# Substitutions in a minibinder against a Chloroflexota polymerase nucleotidyl transferase domain-containing protein

Target sequence: MAGRTTQLVVESPLRRFAERLHEELGASRVLLFGSRARGMAASDSDYDVIVVAEHFAHIDPAARARGLRAIWYEEGGDGPMDILCLTPREFDLSCDRVTLIAAVAPETIDLLAS

Starting binder sequence: DPEIRMLRAVLRVLRAEIERNQRFLRRVEANPGEGVPPEEEGTAKFLLEMYLFFFRKASRQLRRAIRRARARAQ

Modelled complex:
Amino acid sequence: MAGRTTQLVVESPLRRFAERLHEELGASRVLLFGSRARGMAASDSDYDVIVVAEHFAHIDPAARARGLRAIWYEEGGDGPMDILCLTPREFDLSCDRVTLIAAVAPETIDLLAS
Amino acid sequence: DPEIRMLRAVLRVLRAEIERNQRFLRRVEANPGEGVPPEEEGTAKFLLEMYLFFFRKASRQLRRAIRRARARAQ
């Protein structure tokens, strides 16, 4: 019954991507959601990700995702990724006040949790 | 098709929120001396980008749902 630490879905490029964002931006959360988190993805499905980092407080919201898809592909990502970048305060407000984030929260997979 | 109806309703709400925030931000840009609190401008920018993100996602889902419904009708 020795553990198989490499069999988890998070041993993929997704986990490496999330770890890079933690290391480089101080990301506190990297949340996968959508069809891939639900296990219903087709081969051409997008990866849908919310990145939470205080780093974004200094960046215009329209510019926050710049360069992050390049990190995804450097870590071996295969397929398009849509990235929503929020500060911790913005994420908390969205969960409390904006039903769209609250609606996806139950299906998220936190790629930094271990 | 219930999925198509739901997605159209979601898109209508998202479009209204996008337009509201865009109008606010255009007004701020056109009137730089009006003293709009920086916090209000920052909130509108954040909300705009969040609503655009979900609008693009829902738009793709709607197109896929329409294609699936058409394929079933063949």

All structures and changes in binding described here are computed predictions, not laboratory measurements.

## Round 1: F46R

The binder changes from F to R at position 46. The variant's predicted binding falls far short of the reference, the best design so far and here the starting one. F46, in the binder's second helix, rests against target L86 and E90, whereas the variant cannot be placed reliably. A charged, flexible side chain probably makes a poor replacement for a ring beside L86.

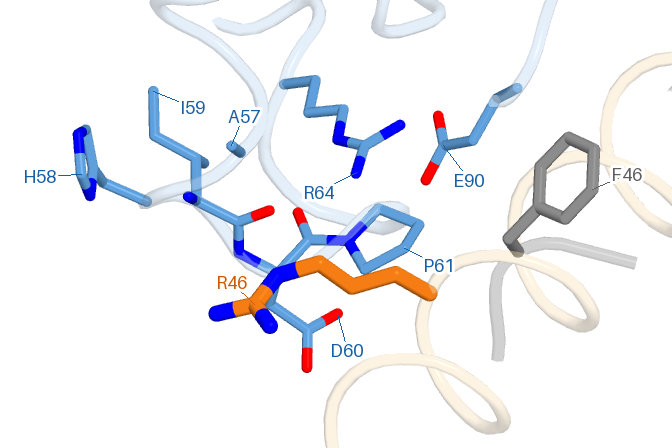
F46R overlaid on the reference pose near target P61, R64 and E90, with the old side chain gray, the new one orange and target residues blue. These views use one predicted model apiece and draw its polar contacts as dashes; the text counts only contacts that most of the models share.

## Round 2: F46Y

With F to Y at position 46, predicted affinity moves downward. Y46 keeps the contacts with target L86 and E90 and adds a hydrogen bond to S94, while binder M50 loses target V98. The new bond may not repay the cost of taking a hydroxyl out of water.

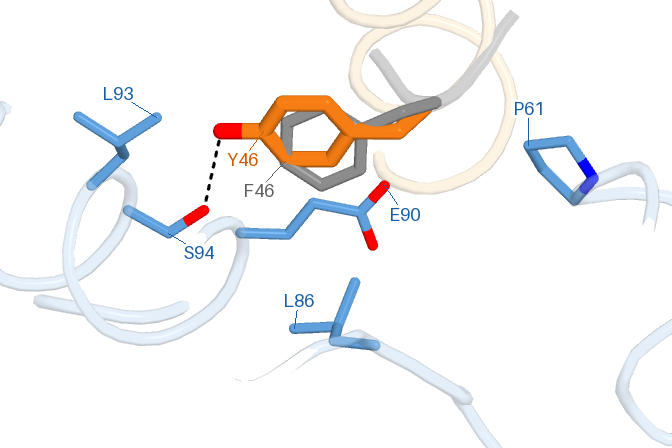
F46Y with target L86, E90 and S94.

## Round 3: F53E

With F to E at position 53, the modelled interaction loses much of its strength. Binder F53 lies against target F33, D82, I83 and L84, and the variant has no dependable binding position. Glutamate likely fails to cover this largely hydrophobic patch and may be repelled by D82.

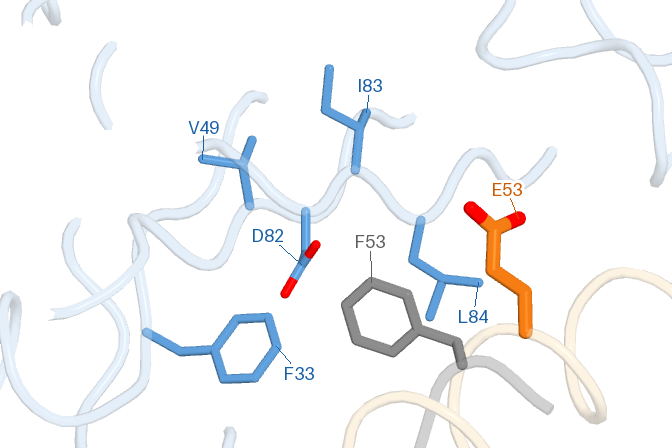
F53E overlaid on the reference pose near target F33, D82, I83 and L84.

## Round 4: F46Y, M50K and R60K

This round combines F to Y at position 46, M to K at 50 and R to K at 60. Predicted affinity falls steeply, and the binder's placement becomes uncertain. In the reference, binder M50 sits among target L84, V98 and I101, and binder R60 forms salt bridges with target D46 and D82. Lysine in M50's hydrophobic surroundings plausibly adds to the cost of Y46, but its share is not isolated.

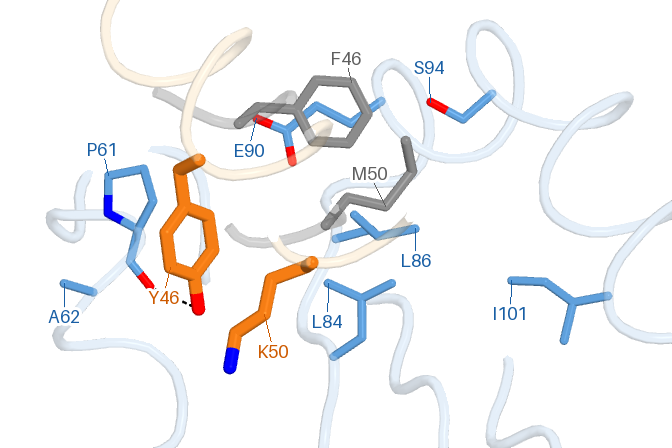
F46Y and M50K with target L84, L86, E90 and I101.

## Round 5: E49L and F53R

After E to L at position 49 and F to R at 53, expected affinity is greatly reduced. No reliable complex emerges to replace the contacts of binder E49 with target P61 and A62, or those of binder F53. A charge on the hydrophobic patch could explain this, as in round 3, though L49 may contribute.

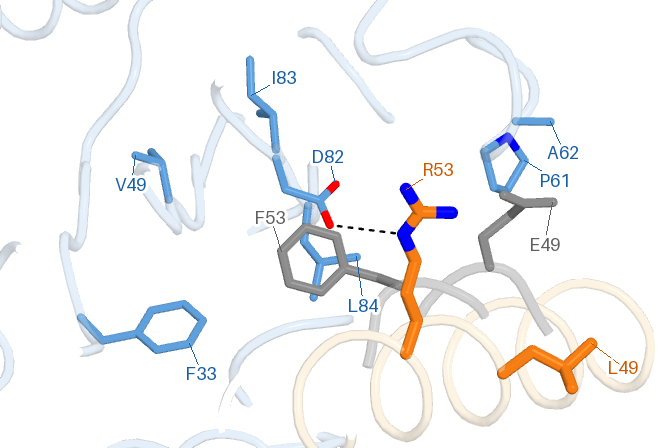
F53R and E49L with target F33, P61, A62 and L84.

## Round 6: L52K

With L to K at position 52, predicted binding outperforms the reference, and the variant replaces it. Neither side chain makes a lasting contact with the target, so the contacts do not explain the gain.

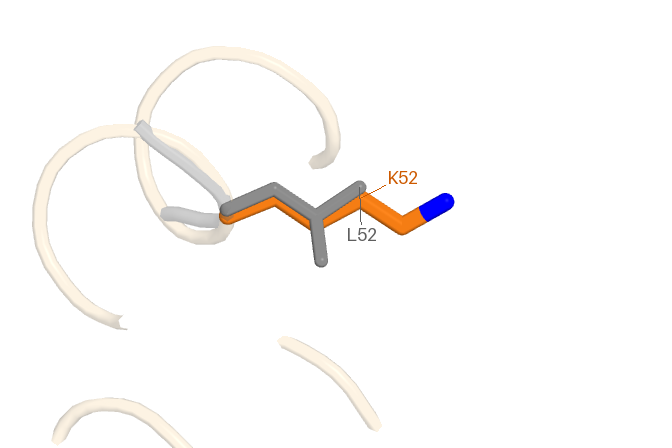
L52K, with no target residue close enough to be drawn.

## Round 7: E39K and E49K

Under E to K at both positions 39 and 49, computed affinity drops sharply. In the reference, binder E39 forms a salt bridge with target R89, and binder E49 meets target P61 and A62. The variant has no well-defined position. Charge reversal opposite R89 is one possible cause, inseparable here from K49.

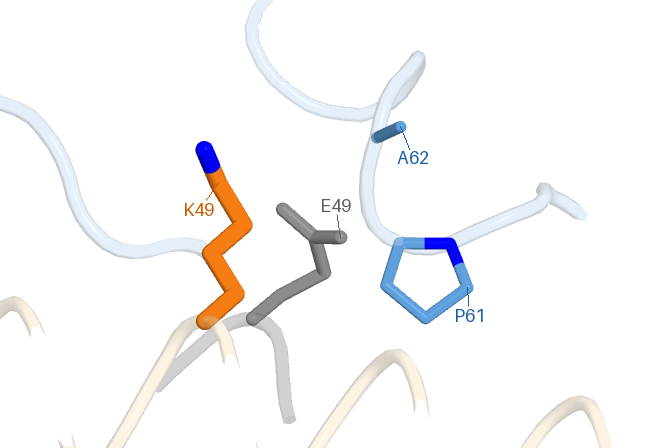
E49K with target P61 and A62.

## Round 8: F54V and Q61E

With F to V at position 54 and Q to E at 61, the predicted interaction gains strength, and both substitutions are carried forward. Binder F54 lies against target F33, L100 and I101, whereas the smaller V54 only grazes L100, I101 and V104. Binder E61 brushes target V104, where Q61 has no steady contact.

Elsewhere, binder L47 reaches target R97, and binder F53 trades target F33 for D48 and V49. Binder F46 and M50 lose target L86 and I101, respectively. The helix appears to resettle, and neither substitution can be credited alone.

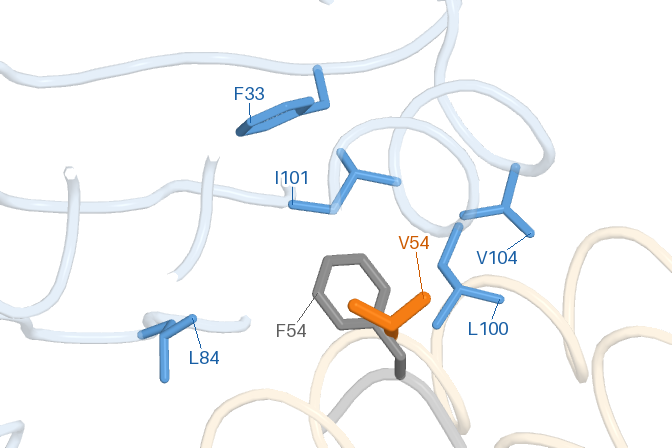
F54V with target F33, L100, I101 and V104.

## Round 9: E49A, F53N and R60Q

For E to A at position 49, F to N at 53 and R to Q at 60, predicted affinity falls far below the reference. The variant cannot be positioned with confidence. It gives up the ring that covers target I50, I83 and L84, the charge that pairs with target D46 and D48, and most of the side chain beside target P61. Any of these losses could matter.

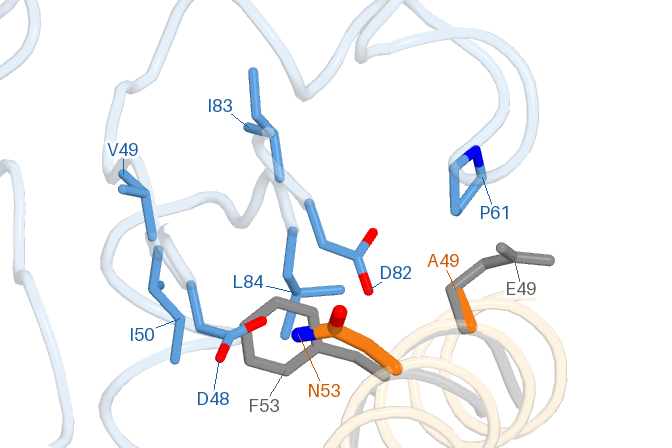
F53N and E49A overlaid on the reference pose near target I50, P61, I83 and L84.

## Round 10: F46H, E49V and R56K

After F to H at position 46, E to V at 49 and R to K at 56, modelled affinity is much reduced. Binder V49 still meets target P61 and A62, and binder K56 preserves the salt bridge to target D82. Binder H46, however, keeps target E90 but loses P61 and L93. Among other shifts, binder M50 leaves target L84. The smaller, more polar ring at 46 is a plausible but unproven cause.

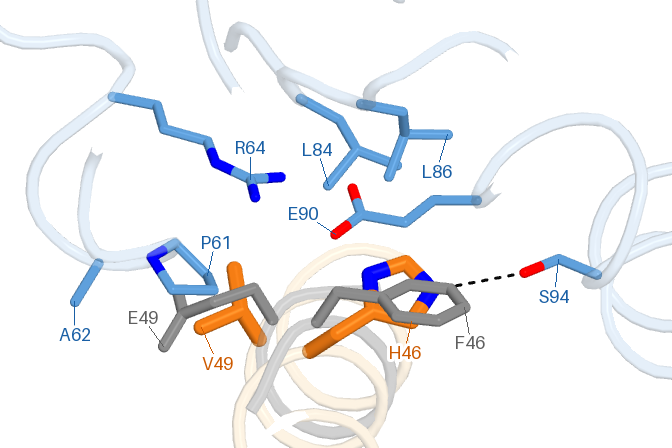
F46H and E49V with target P61, A62, L86 and E90.

## Round 11: M6I, K45E and F53V

With M to I at position 6, K to E at 45 and F to V at 53, predicted binding badly underperforms the reference. No trustworthy arrangement is found. Binder M6 only skims target A103 in the reference, so the other substitutions are likelier causes. Binder E45 faces target D60 with a like charge in place of a salt bridge, and V53 may be too small for the patch around target L84.

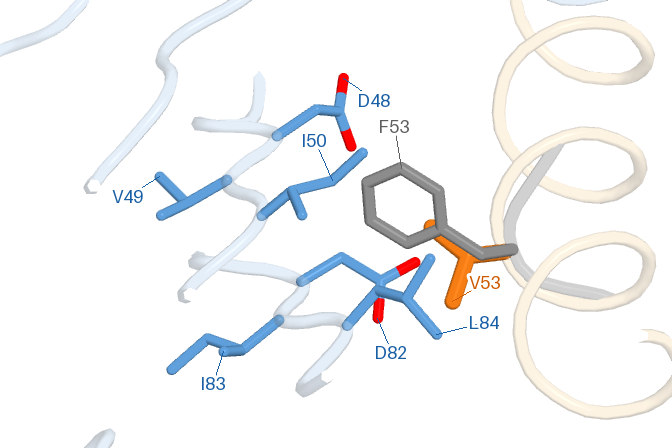
F53V overlaid on the reference pose near target I50, I83 and L84.

## Round 12: F46W, V54F and K57F

Under F to W at position 46, V to F at 54 and K to F at 57, predicted affinity moves upward, and this variant becomes the reference. Binder W46 keeps target P61, E90 and L93 and adds L86 and S94. The restored F54 meets target F33 and I101. Binder F57 gives up lysine's salt bridge to target D48 but stays against D48 and V104, adding F33, G34 and A105.

In the binder's first helix, M6 settles against target A103, and L7 and V10 against target V104. Broader hydrophobic coverage probably underlies the gain, though no single ring can be credited.

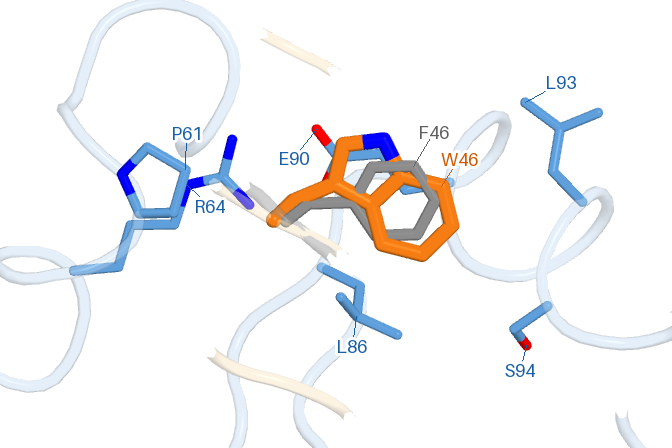
F46W with target P61, L86, E90, L93 and S94.

## Round 13: K45E, E49R and E61R

With K to E at position 45, E to R at 49 and E to R at 61, the computed interaction weakens greatly. The binder's position is left unresolved. In the reference, binder K45 pairs with target D60 and binder E61 with target R38. Both pairs become like charges, which likely repel, while the role of binder R49 is unclear.

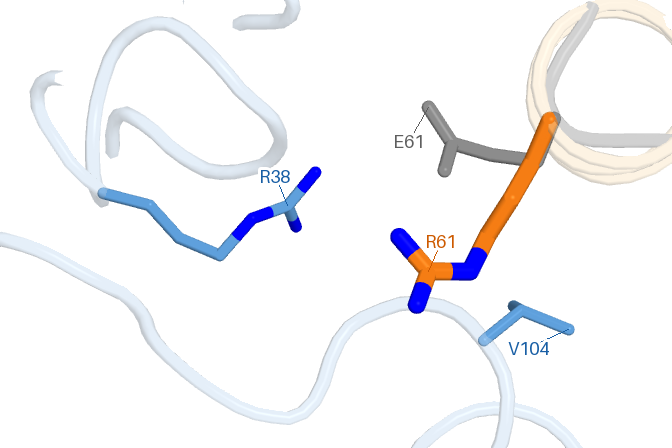
E61R overlaid on the reference pose near target R38 and V104.

## Round 14: V13S, F57Y and R64L

For V to S at position 13, F to Y at 57 and R to L at 64, predicted affinity stays about level, and the reference stands. Binder Y57 keeps most of the phenylalanine's contacts, trading target A105 for L100. Binder S13 loses target L100, and binder L64 loses faint contacts with target S35 and S45. Binder M6, L7 and V10 also lose their contacts with target A103 and V104. These first-helix contacts seem dispensable, unless another change compensates.

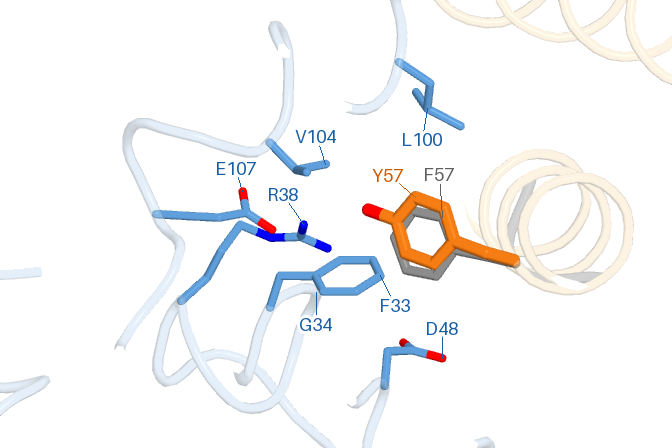
F57Y with target F33, G34, D48, L100 and V104.

## Round 15: L47Q

After L to Q at position 47, expected affinity is essentially unchanged, and the substitution is not kept. Binder L47 lies along target R97, which Q47 only brushes, and binder L7 loses target V104. Both contacts appear to contribute little.

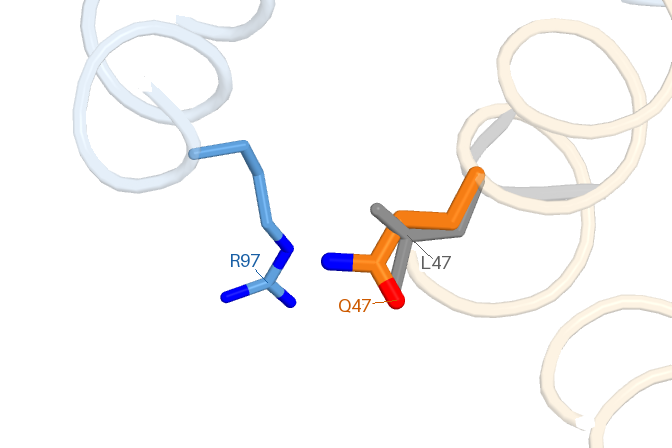
L47Q with target R97.

## Round 16: V13I and E49W

With V to I at position 13 and E to W at 49, predicted binding underperforms the reference. Binder I13 still meets target L100, and binder W49 still meets target P61 and A62, but binder W46 loses P61. The bulky new ring may crowd its neighbour, although an effect of I13 is not excluded.

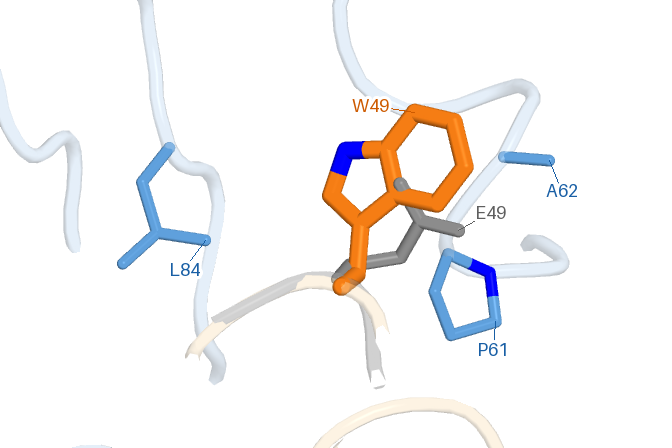
E49W with target P61, A62 and L84.

## Final design

The best design is the round 12 variant, predicted to bind far better than the start, with a confidently modelled interface. It carries F46W, L52K, K57F and Q61E, with position 54 back at F.

Final binder sequence: DPEIRMLRAVLRVLRAEIERNQRFLRRVEANPGEGVPPEEEGTAKWLLEMYKFFFRFASRELRRAIRRARARAQ

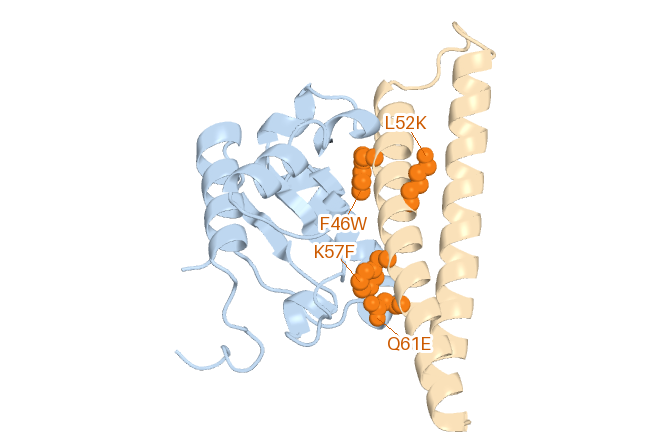
The final complex, with the target pale blue, the binder pale orange and side chains that differ from the start as orange spheres.

## What the target wants from a binder

The predictions favor a row of hydrophobic side chains on the binder's second helix. Position 53 suits phenylalanine against target F33, I50, I83 and L84, and every variant replacing it fares far worse. Position 46 suits a large, mostly nonpolar ring, F or W, near target L86 and L93, while R and Y each lower predicted affinity. Binder M50 covers target L84, and binder F54 and F57 flank target F33, although V at 54 and Y at 57 are tolerated in combinations.

Around this core, the predictions favor complementary charges: binder K45 opposite target D60, binder R56 and R60 toward the target's D46, D48 and D82 cluster, and binder E61 opposite target R38. They also favor K at 52, without an evident contact, and retaining E49, although that position is never changed alone. Binder position 47 and the first-helix contacts appear more forgiving. The changes to avoid are charged or small side chains in place of the rings at 46 and 53 and, on evidence from combined substitutions, lysine at 50 and reversed charges at the salt bridges.